Client: My target is the phosphohistidine phosphatase SixA from Gilvimarinus: MRLFILRHGQAEPYRRDDESRELVDAGRGEVKAVISRQAHLMGCPAVWGSPYIRAQQTAVIASEILGVPQGVSHTLAQLTPDASPAALIEELYQSGLETLLIVSHQPLVSHLLDTLCGPSEQHGMNTASLACVDCDVMAADMGRLEWLVHP

The starting design is an 87-residue minibinder: SLSSAEKRAEIARLDRENAPLAAEIERLLVPFRAARARFASGEASPAERERAERRMAELKPQLFALYRRLFDNRKRQSEYRREIAQQ

Predicted starting complex, target first:
């Protein structure tokens, strides 16, 4: 599997109703810019997103730019900020997909990079940061980080 | 065709099979992580990097087979749990 990992774009300041925080205009622009810049390397992946509104909005922007006919095909609780990297990896394995874009949050996205590729101080992801991981088997320590770009 | 009791028994059997699979994965990950660290080291010679890369390539088929078996077992357990919940 070739896995693309996108941290949602910049959103409204924190509030108690965290799930409903929306992207701000700057965040929408950064998602458009990073996906457009990398699109020639991404093809037309399936797109999965966290149920959080800002992740769904980010996933929709990405799917439109990449020309994904199905749009966001899955919404997973395993993509939420505090979800287990191990549980997510098992879902990704069971998908059987060749290429996949997931839209998620910190701290999960950096923990996932560490889990797949081994720990590194360079696995930090800003809002709208985008990573490409190549895995022959979608499993812990079996990934190779091909690139990580920031908006 | 399996009863709920038989499905629960199979889930338990797969838990017992999975424990040694997980233990063997962790055992093989030790030399694998060491080789990956050597490969990534800025201080490693080209010859050391090549040996580290070869060592990772030797370990990968075993790790892949163990991970596939573990995750296929867990998929089967998840299917049984869903079937029990629907009865």

How does it sit on the target?

Consultant: Every structure and outcome here is computed, not measured. Residues I name with numbers above 87 are the target's; the rest are the binder's.

The binder lays two helices against a target loop running from D136 to M142. On helix 1, L29 and F32 touch D141, while R33 and R36 form salt bridges with it. F32 also joins L63, F64 and Y67 of helix 2 around M142. F64 reaches D136 and V137, R68 touches V137, and Y67 rests on A139 and hydrogen-bonds to the A140 backbone. Further along, F71, R74 and K75 meet a target helix bearing E90, Y93 and Q94. This design is our reference until a variant betters it and takes over.

Client: What does D72V do to binding?

Consultant: It greatly weakens predicted binding. D72, on helix 2, only grazes Y93, yet with valine the binder has no reliable placement. So slight a contact doesn't explain the loss.

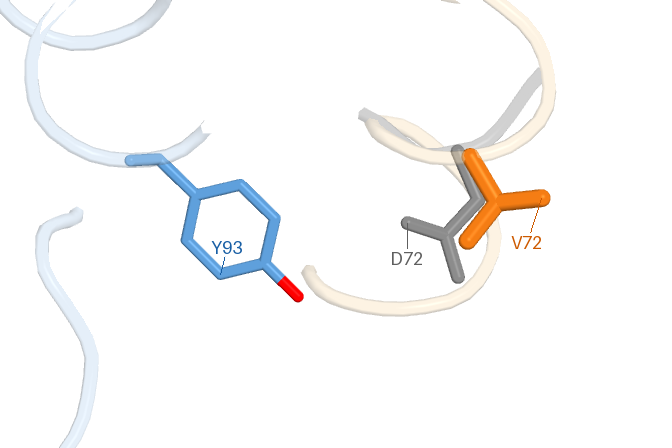
D72V beside target Y93, with the old side chain gray, the new one orange and target residues blue. The close-ups each come from a single predicted structure, whose polar contacts are dashed; the description keeps to bonds found in a majority of the models.

Client: Is the Y67F, K75S variant likely to gain or lose affinity?

Consultant: It is predicted to lose affinity. Phenylalanine keeps the ring of Y67 but lacks a hydroxyl to offer the A140 backbone, and serine shortens the side chain that lies against Q94. The placement becomes uncertain, and either edit could be responsible.

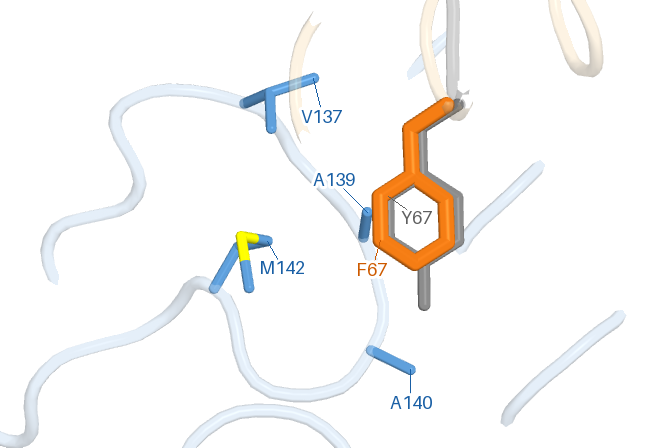
Y67F with target V137, A139, A140 and M142.

Client: Is the L29Y, Y67S variant worse at binding than the reference?

Consultant: Yes, it is computed to be far worse, with no dependable pose. Serine removes the ring covering A139 and M142, while tyrosine adds bulk where L29 meets D141. Lost packing and crowding are both plausible causes.

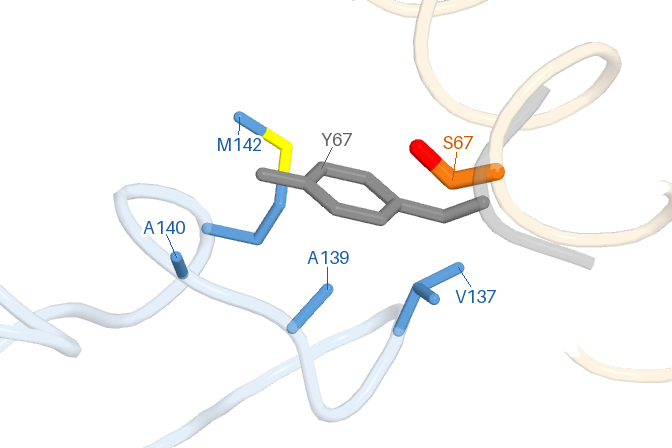
Y67S, laid onto the earlier design's pose, with target V137, A139, A140 and M142.

Client: Is R36G with R68L deleterious to binding?

Consultant: Yes, severely so in the prediction, which finds no convincing complex. Glycine gives up R36's salt bridge and hydrogen bond to D141 and may loosen helix 1. Leucine replaces the arginine touching V137. Both remove positive charge near an acidic loop, which may matter.

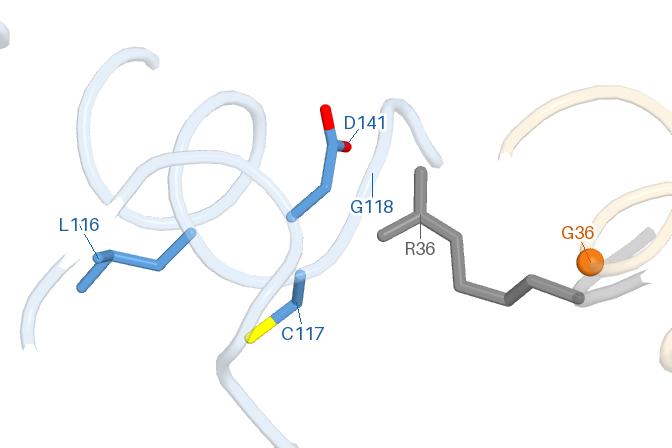
R36G with target L116, C117, G118 and D141.

Client: How should the R33Y, R74K, K75N variant be ranked?

Consultant: Far below the reference in predicted binding. Tyrosine cannot replace R33's salt bridge to D141, and the other edits shorten the side chains meeting E90 and Q94. The new contacts are too uncertain to read, so I can't divide the blame.

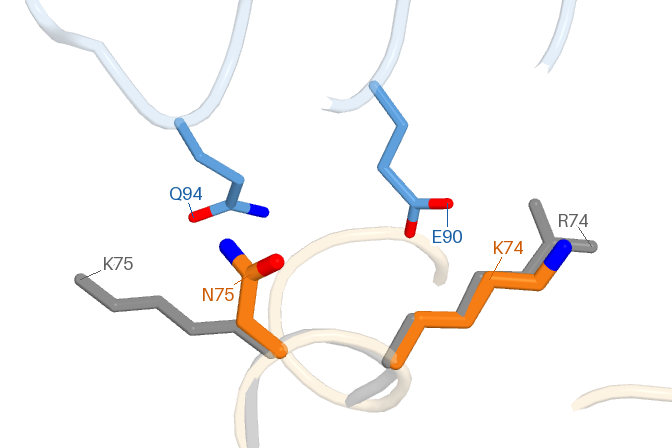
R74K and K75N, laid onto the earlier design's pose, with target E90 and Q94.

Client: If we swap in F64V, does the binder hold on any differently?

Consultant: Yes, it is predicted to hold on far better, and this becomes the reference. Phenylalanine spreads across D136, V137 and M142; valine touches just V137, and binder K60 gains a salt bridge to D136. My inference is that the ring crowds this part of the loop, and a smaller side chain lets the charges pair.

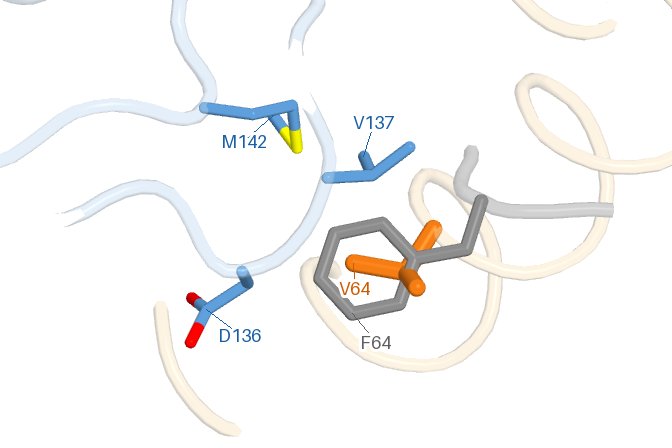
F64V with target D136, V137 and M142.

Client: What do R36E, L63F and F71I together do to binding?

Consultant: They sharply weaken modelled binding, leaving no trustworthy pose. R36E turns a salt-bridge partner of D141 into a like charge. L63F adds bulk against M142, and F71I takes away the ring lying on Y93 and A139. Repulsion is a natural suspect, but any of them could contribute.

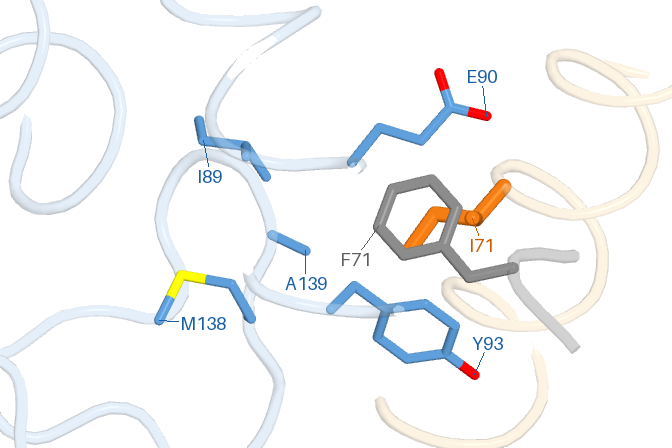
F71I with target I89, E90, Y93, M138 and A139.

Client: Assess whether A47E with K75R is likely to gain or lose affinity.

Consultant: It is expected to gain affinity, and both edits join the reference. Position 47, on helix 2, makes no lasting target contact before or after. Arginine at 75 rests against Q94 just as lysine does, so the contacts leave the gain unexplained.

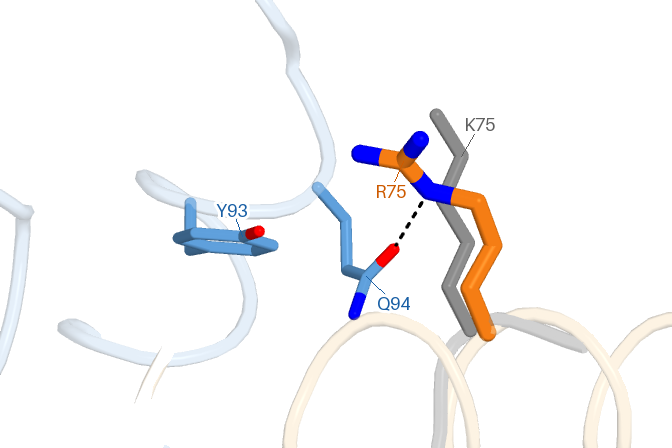
K75R with target Y93 and Q94.

Client: Is the L63I, F71Y variant worse than the reference?

Consultant: No, predicted binding is about equivalent, and the reference stays. Isoleucine keeps the contact with M142. Tyrosine preserves the packing on Y93 and A139 and the backbone hydrogen bond to Q94, and also reaches E90. Either aromatic ring seems to suit this patch.

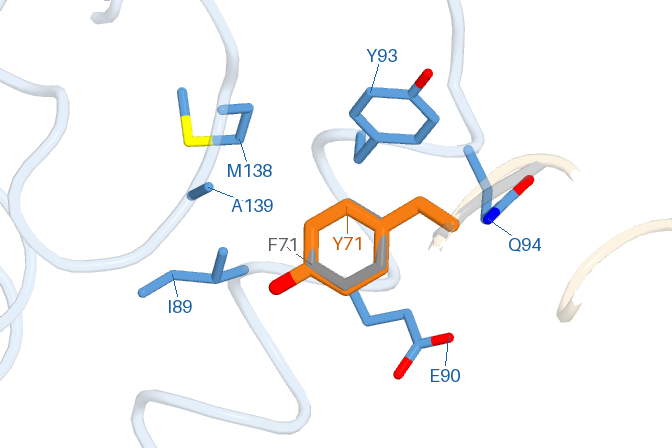
F71Y with target E90, Y93, Q94 and A139.

Client: Is the combination E47A, V64G and R75K deleterious?

Consultant: No, it is computed to be neutral, and it isn't adopted. Positions 47 and 75 return to their starting residues, and glycine only brushes V137 and M142. K60 trades its D136 salt bridge for contact with M142 and escapes the like charge of R144, while R68 replaces Y67 against V137. Neighbors may be compensating, and the K60 bridge appears dispensable here.

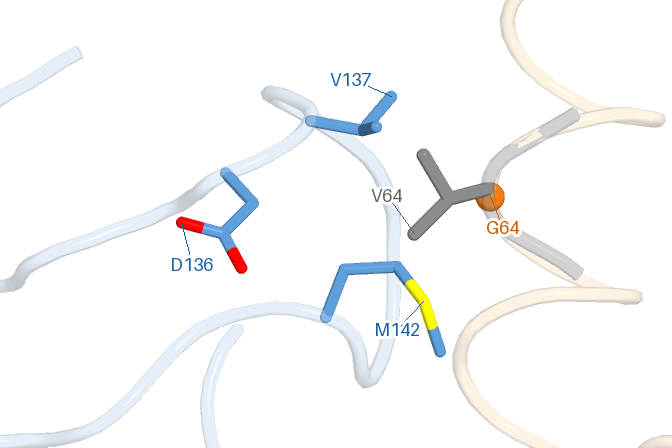
V64G with target D136, V137 and M142.

Client: Where does the A22S, L63I, A65P variant rank?

Consultant: Above the reference in predicted binding, so all three edits carry forward. I63 meets M142 as leucine does. Neither position 22 on helix 1 nor 65 on helix 2 holds a steady target contact, before or after. The contacts don't account for the gain, and since proline usually strains a helix, I wouldn't generalize from it.

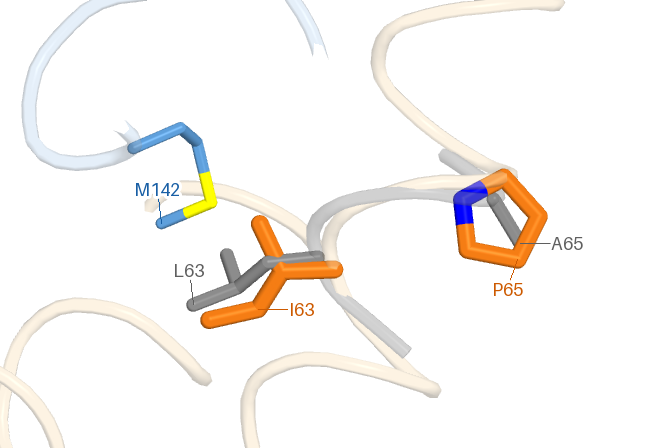
L63I and A65P with target M142.

Client: With R33N, Y67M and R68D swapped in, does the binder hold on differently?

Consultant: Yes, it is predicted to lose much of its hold, with no clear docking position. The edits remove R33's salt bridge to D141 and Y67's ring and hydroxyl. They also replace R68, which now hydrogen-bonds to the D136 backbone, with an acid that the loop may repel.

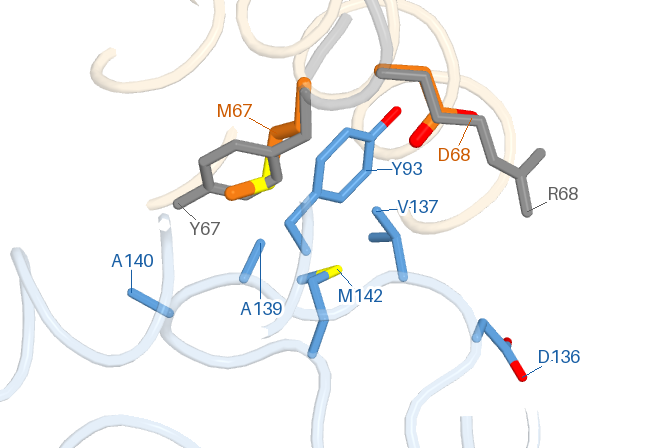
Y67M and R68D, laid onto the earlier design's pose, with target D136, V137, A139, A140 and M142.

Client: What does F32S with I63R do to binding?

Consultant: It greatly weakens predicted binding. Both positions give up packing on M142 and bond to D141, serine through a hydrogen bond and arginine through a salt bridge and a bond to the backbone. Meanwhile R33 loses D141, and K60 loses its D136 bridge. The new polar contacts seem to displace an existing partner while sacrificing hydrophobic cover.

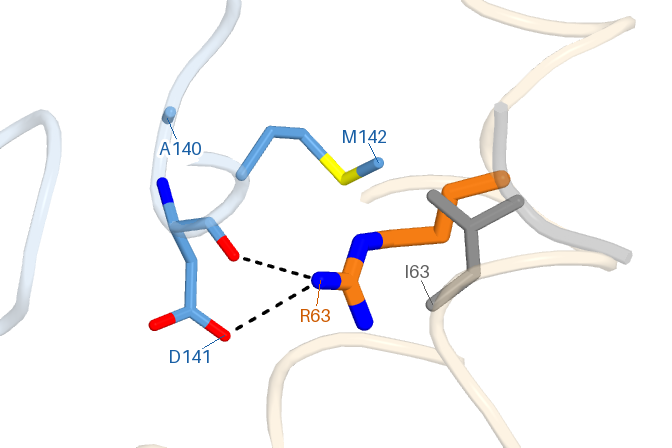
I63R with target A140, D141 and M142.

Client: Is R74K likely to gain or lose affinity?

Consultant: Likely neither; modelled affinity holds, and the reference keeps R74. That arginine now forms a salt bridge with E90, and lysine does too, suggesting that either positive side chain serves.

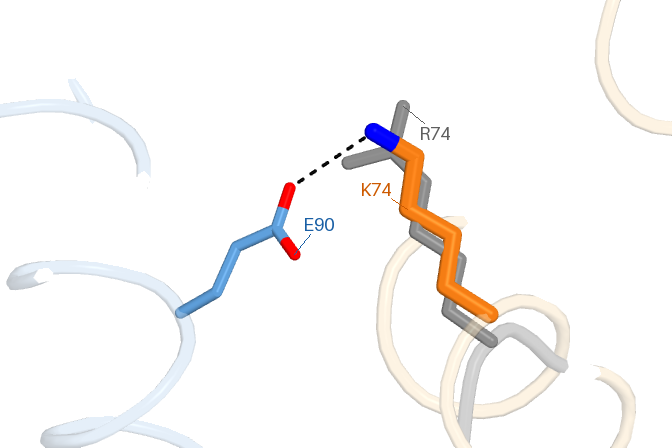
R74K with target E90.

Client: Does the R33M, I63T, F71L variant bind worse than the reference?

Consultant: Yes, far worse by prediction. Methionine loses the salt bridge and scarcely reaches D141. Threonine still touches M142, but leucine retains only Y93 of F71's partners. L29 and F32 lose their packing too, so helix 1 appears to lift away, and a new bond from K60 to the M142 backbone doesn't make up the difference.

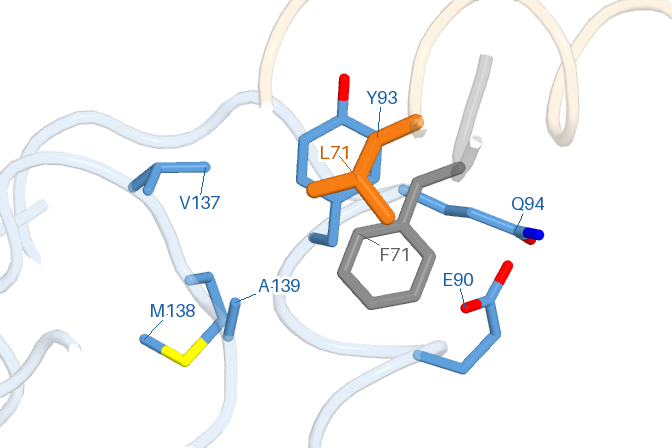
F71L with target E90, Y93, Q94 and A139.

Client: Is L29R deleterious to binding?

Consultant: No, it is predicted to be neutral, and L29 stays. Packing against D141 becomes a salt bridge. With R33 and R36 already pairing with that aspartate, another positive charge probably has little to add.

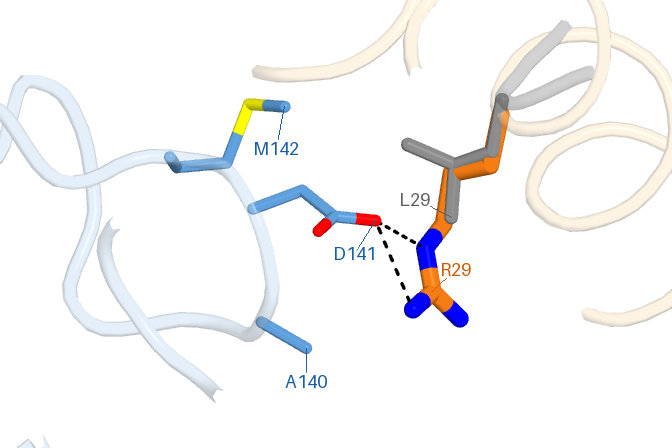
L29R with target A140, D141 and M142.

Client: How should V64M with R75S be ranked?

Consultant: Below the reference in computed binding. Methionine reaches D136 as well as V137, but Y67 loses V137 and R68 loses its bond to the D136 backbone. Serine still touches Q94. Crowding at 64 would fit the results for phenylalanine, valine and glycine, though R75S may share the blame.

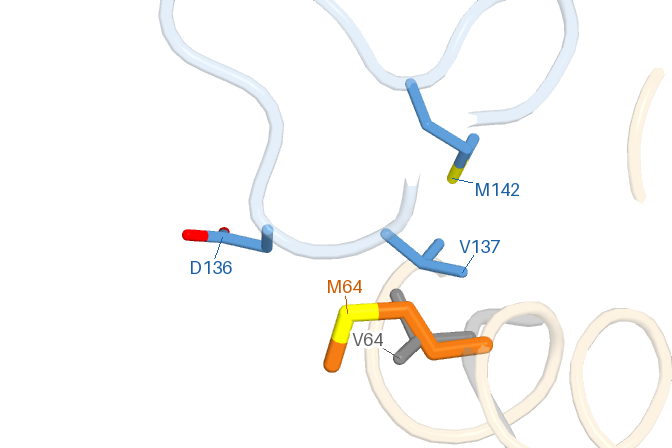
V64M with target D136, V137 and M142.

Client: If we swap in Y67D, does the hold change?

Consultant: Yes, the predicted hold is far weaker, and no reliable pose emerges. Tyrosine lies across V137, A139 and M142 while bonding to the A140 backbone. Aspartate is short and charged, so it probably can neither cover that nonpolar surface nor sit comfortably by the loop's acids.

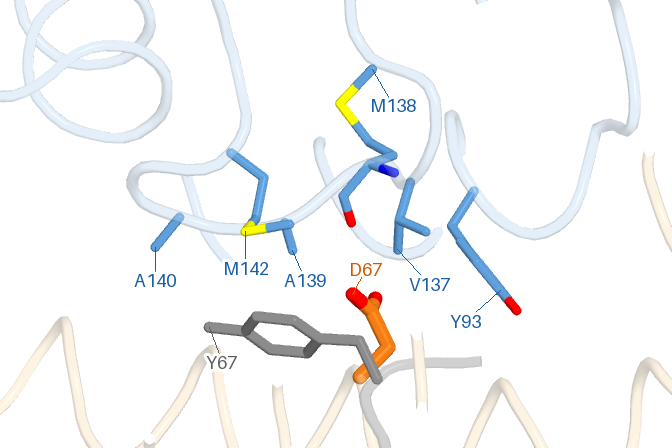
Y67D with target V137, A139, A140 and M142.

Client: What does F32V do to binding?

Consultant: It weakens predicted binding. The ring touches D141 and M142, whereas valine makes no persistent contact. R36's salt bridge and R68's bond to the D136 backbone also go, although binder A40 and M56 pick up P119 and M142, respectively. Valine seems too short for this position.

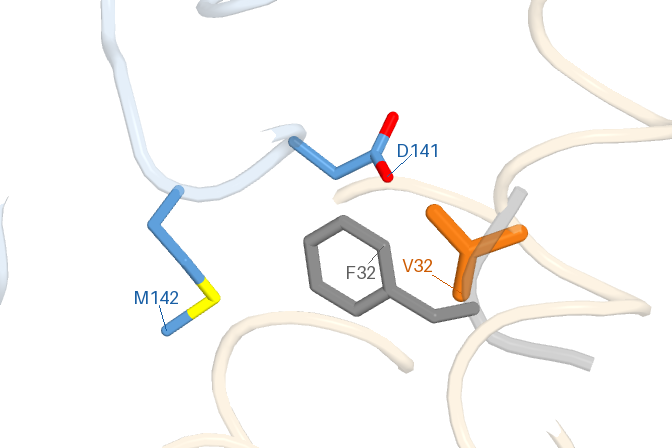
F32V with target D141 and M142.

Client: Which design is best overall?

Consultant: The one carrying A22S, A47E, L63I, F64V, A65P and K75R. It is predicted to bind far better than the start, with a confidently modelled interface: SLSSAEKRAEIARLDRENAPLSAEIERLLVPFRAARARFASGEASPEERERAERRMAELKPQIVPLYRRLFDNRRRQSEYRREIAQQ

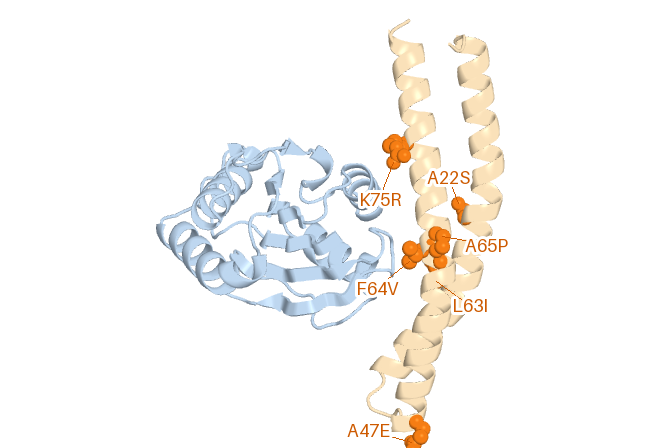
The whole final complex, with the target pale blue, the binder pale orange and side chains that differ from the start as orange spheres.

Client: So what does this target want from a binder?

Consultant: The predictions favor hydrophobic cover over target V137, A139 and M142, bordered by positive charges. On the binder, that means tyrosine at 67 for packing and a bond to the A140 backbone, phenylalanine at 32, and leucine or isoleucine at 63. Position 64 does best small, with F64V the clearest single gain. At 71, phenylalanine or tyrosine suits Y93 and A139.

For charge, they favor R33 and R36 around D141, arginine or lysine at 74 facing E90, and K60 and R68 near D136, with R75 lying against Q94. The evidence for 33, 36, 63, 68, 71 and 75 comes from combined edits, and for K60 from contacts alone, so it is less certain.

They disfavor shrinking the rings at 32 and 67, adding bulk at 64, placing acids against the loop, and trading M142 packing for more polar contacts with D141. They also favor keeping D72, which hydrogen-bonds to Y93 in the final design: even a residue that seems to do little at first can be costly to replace.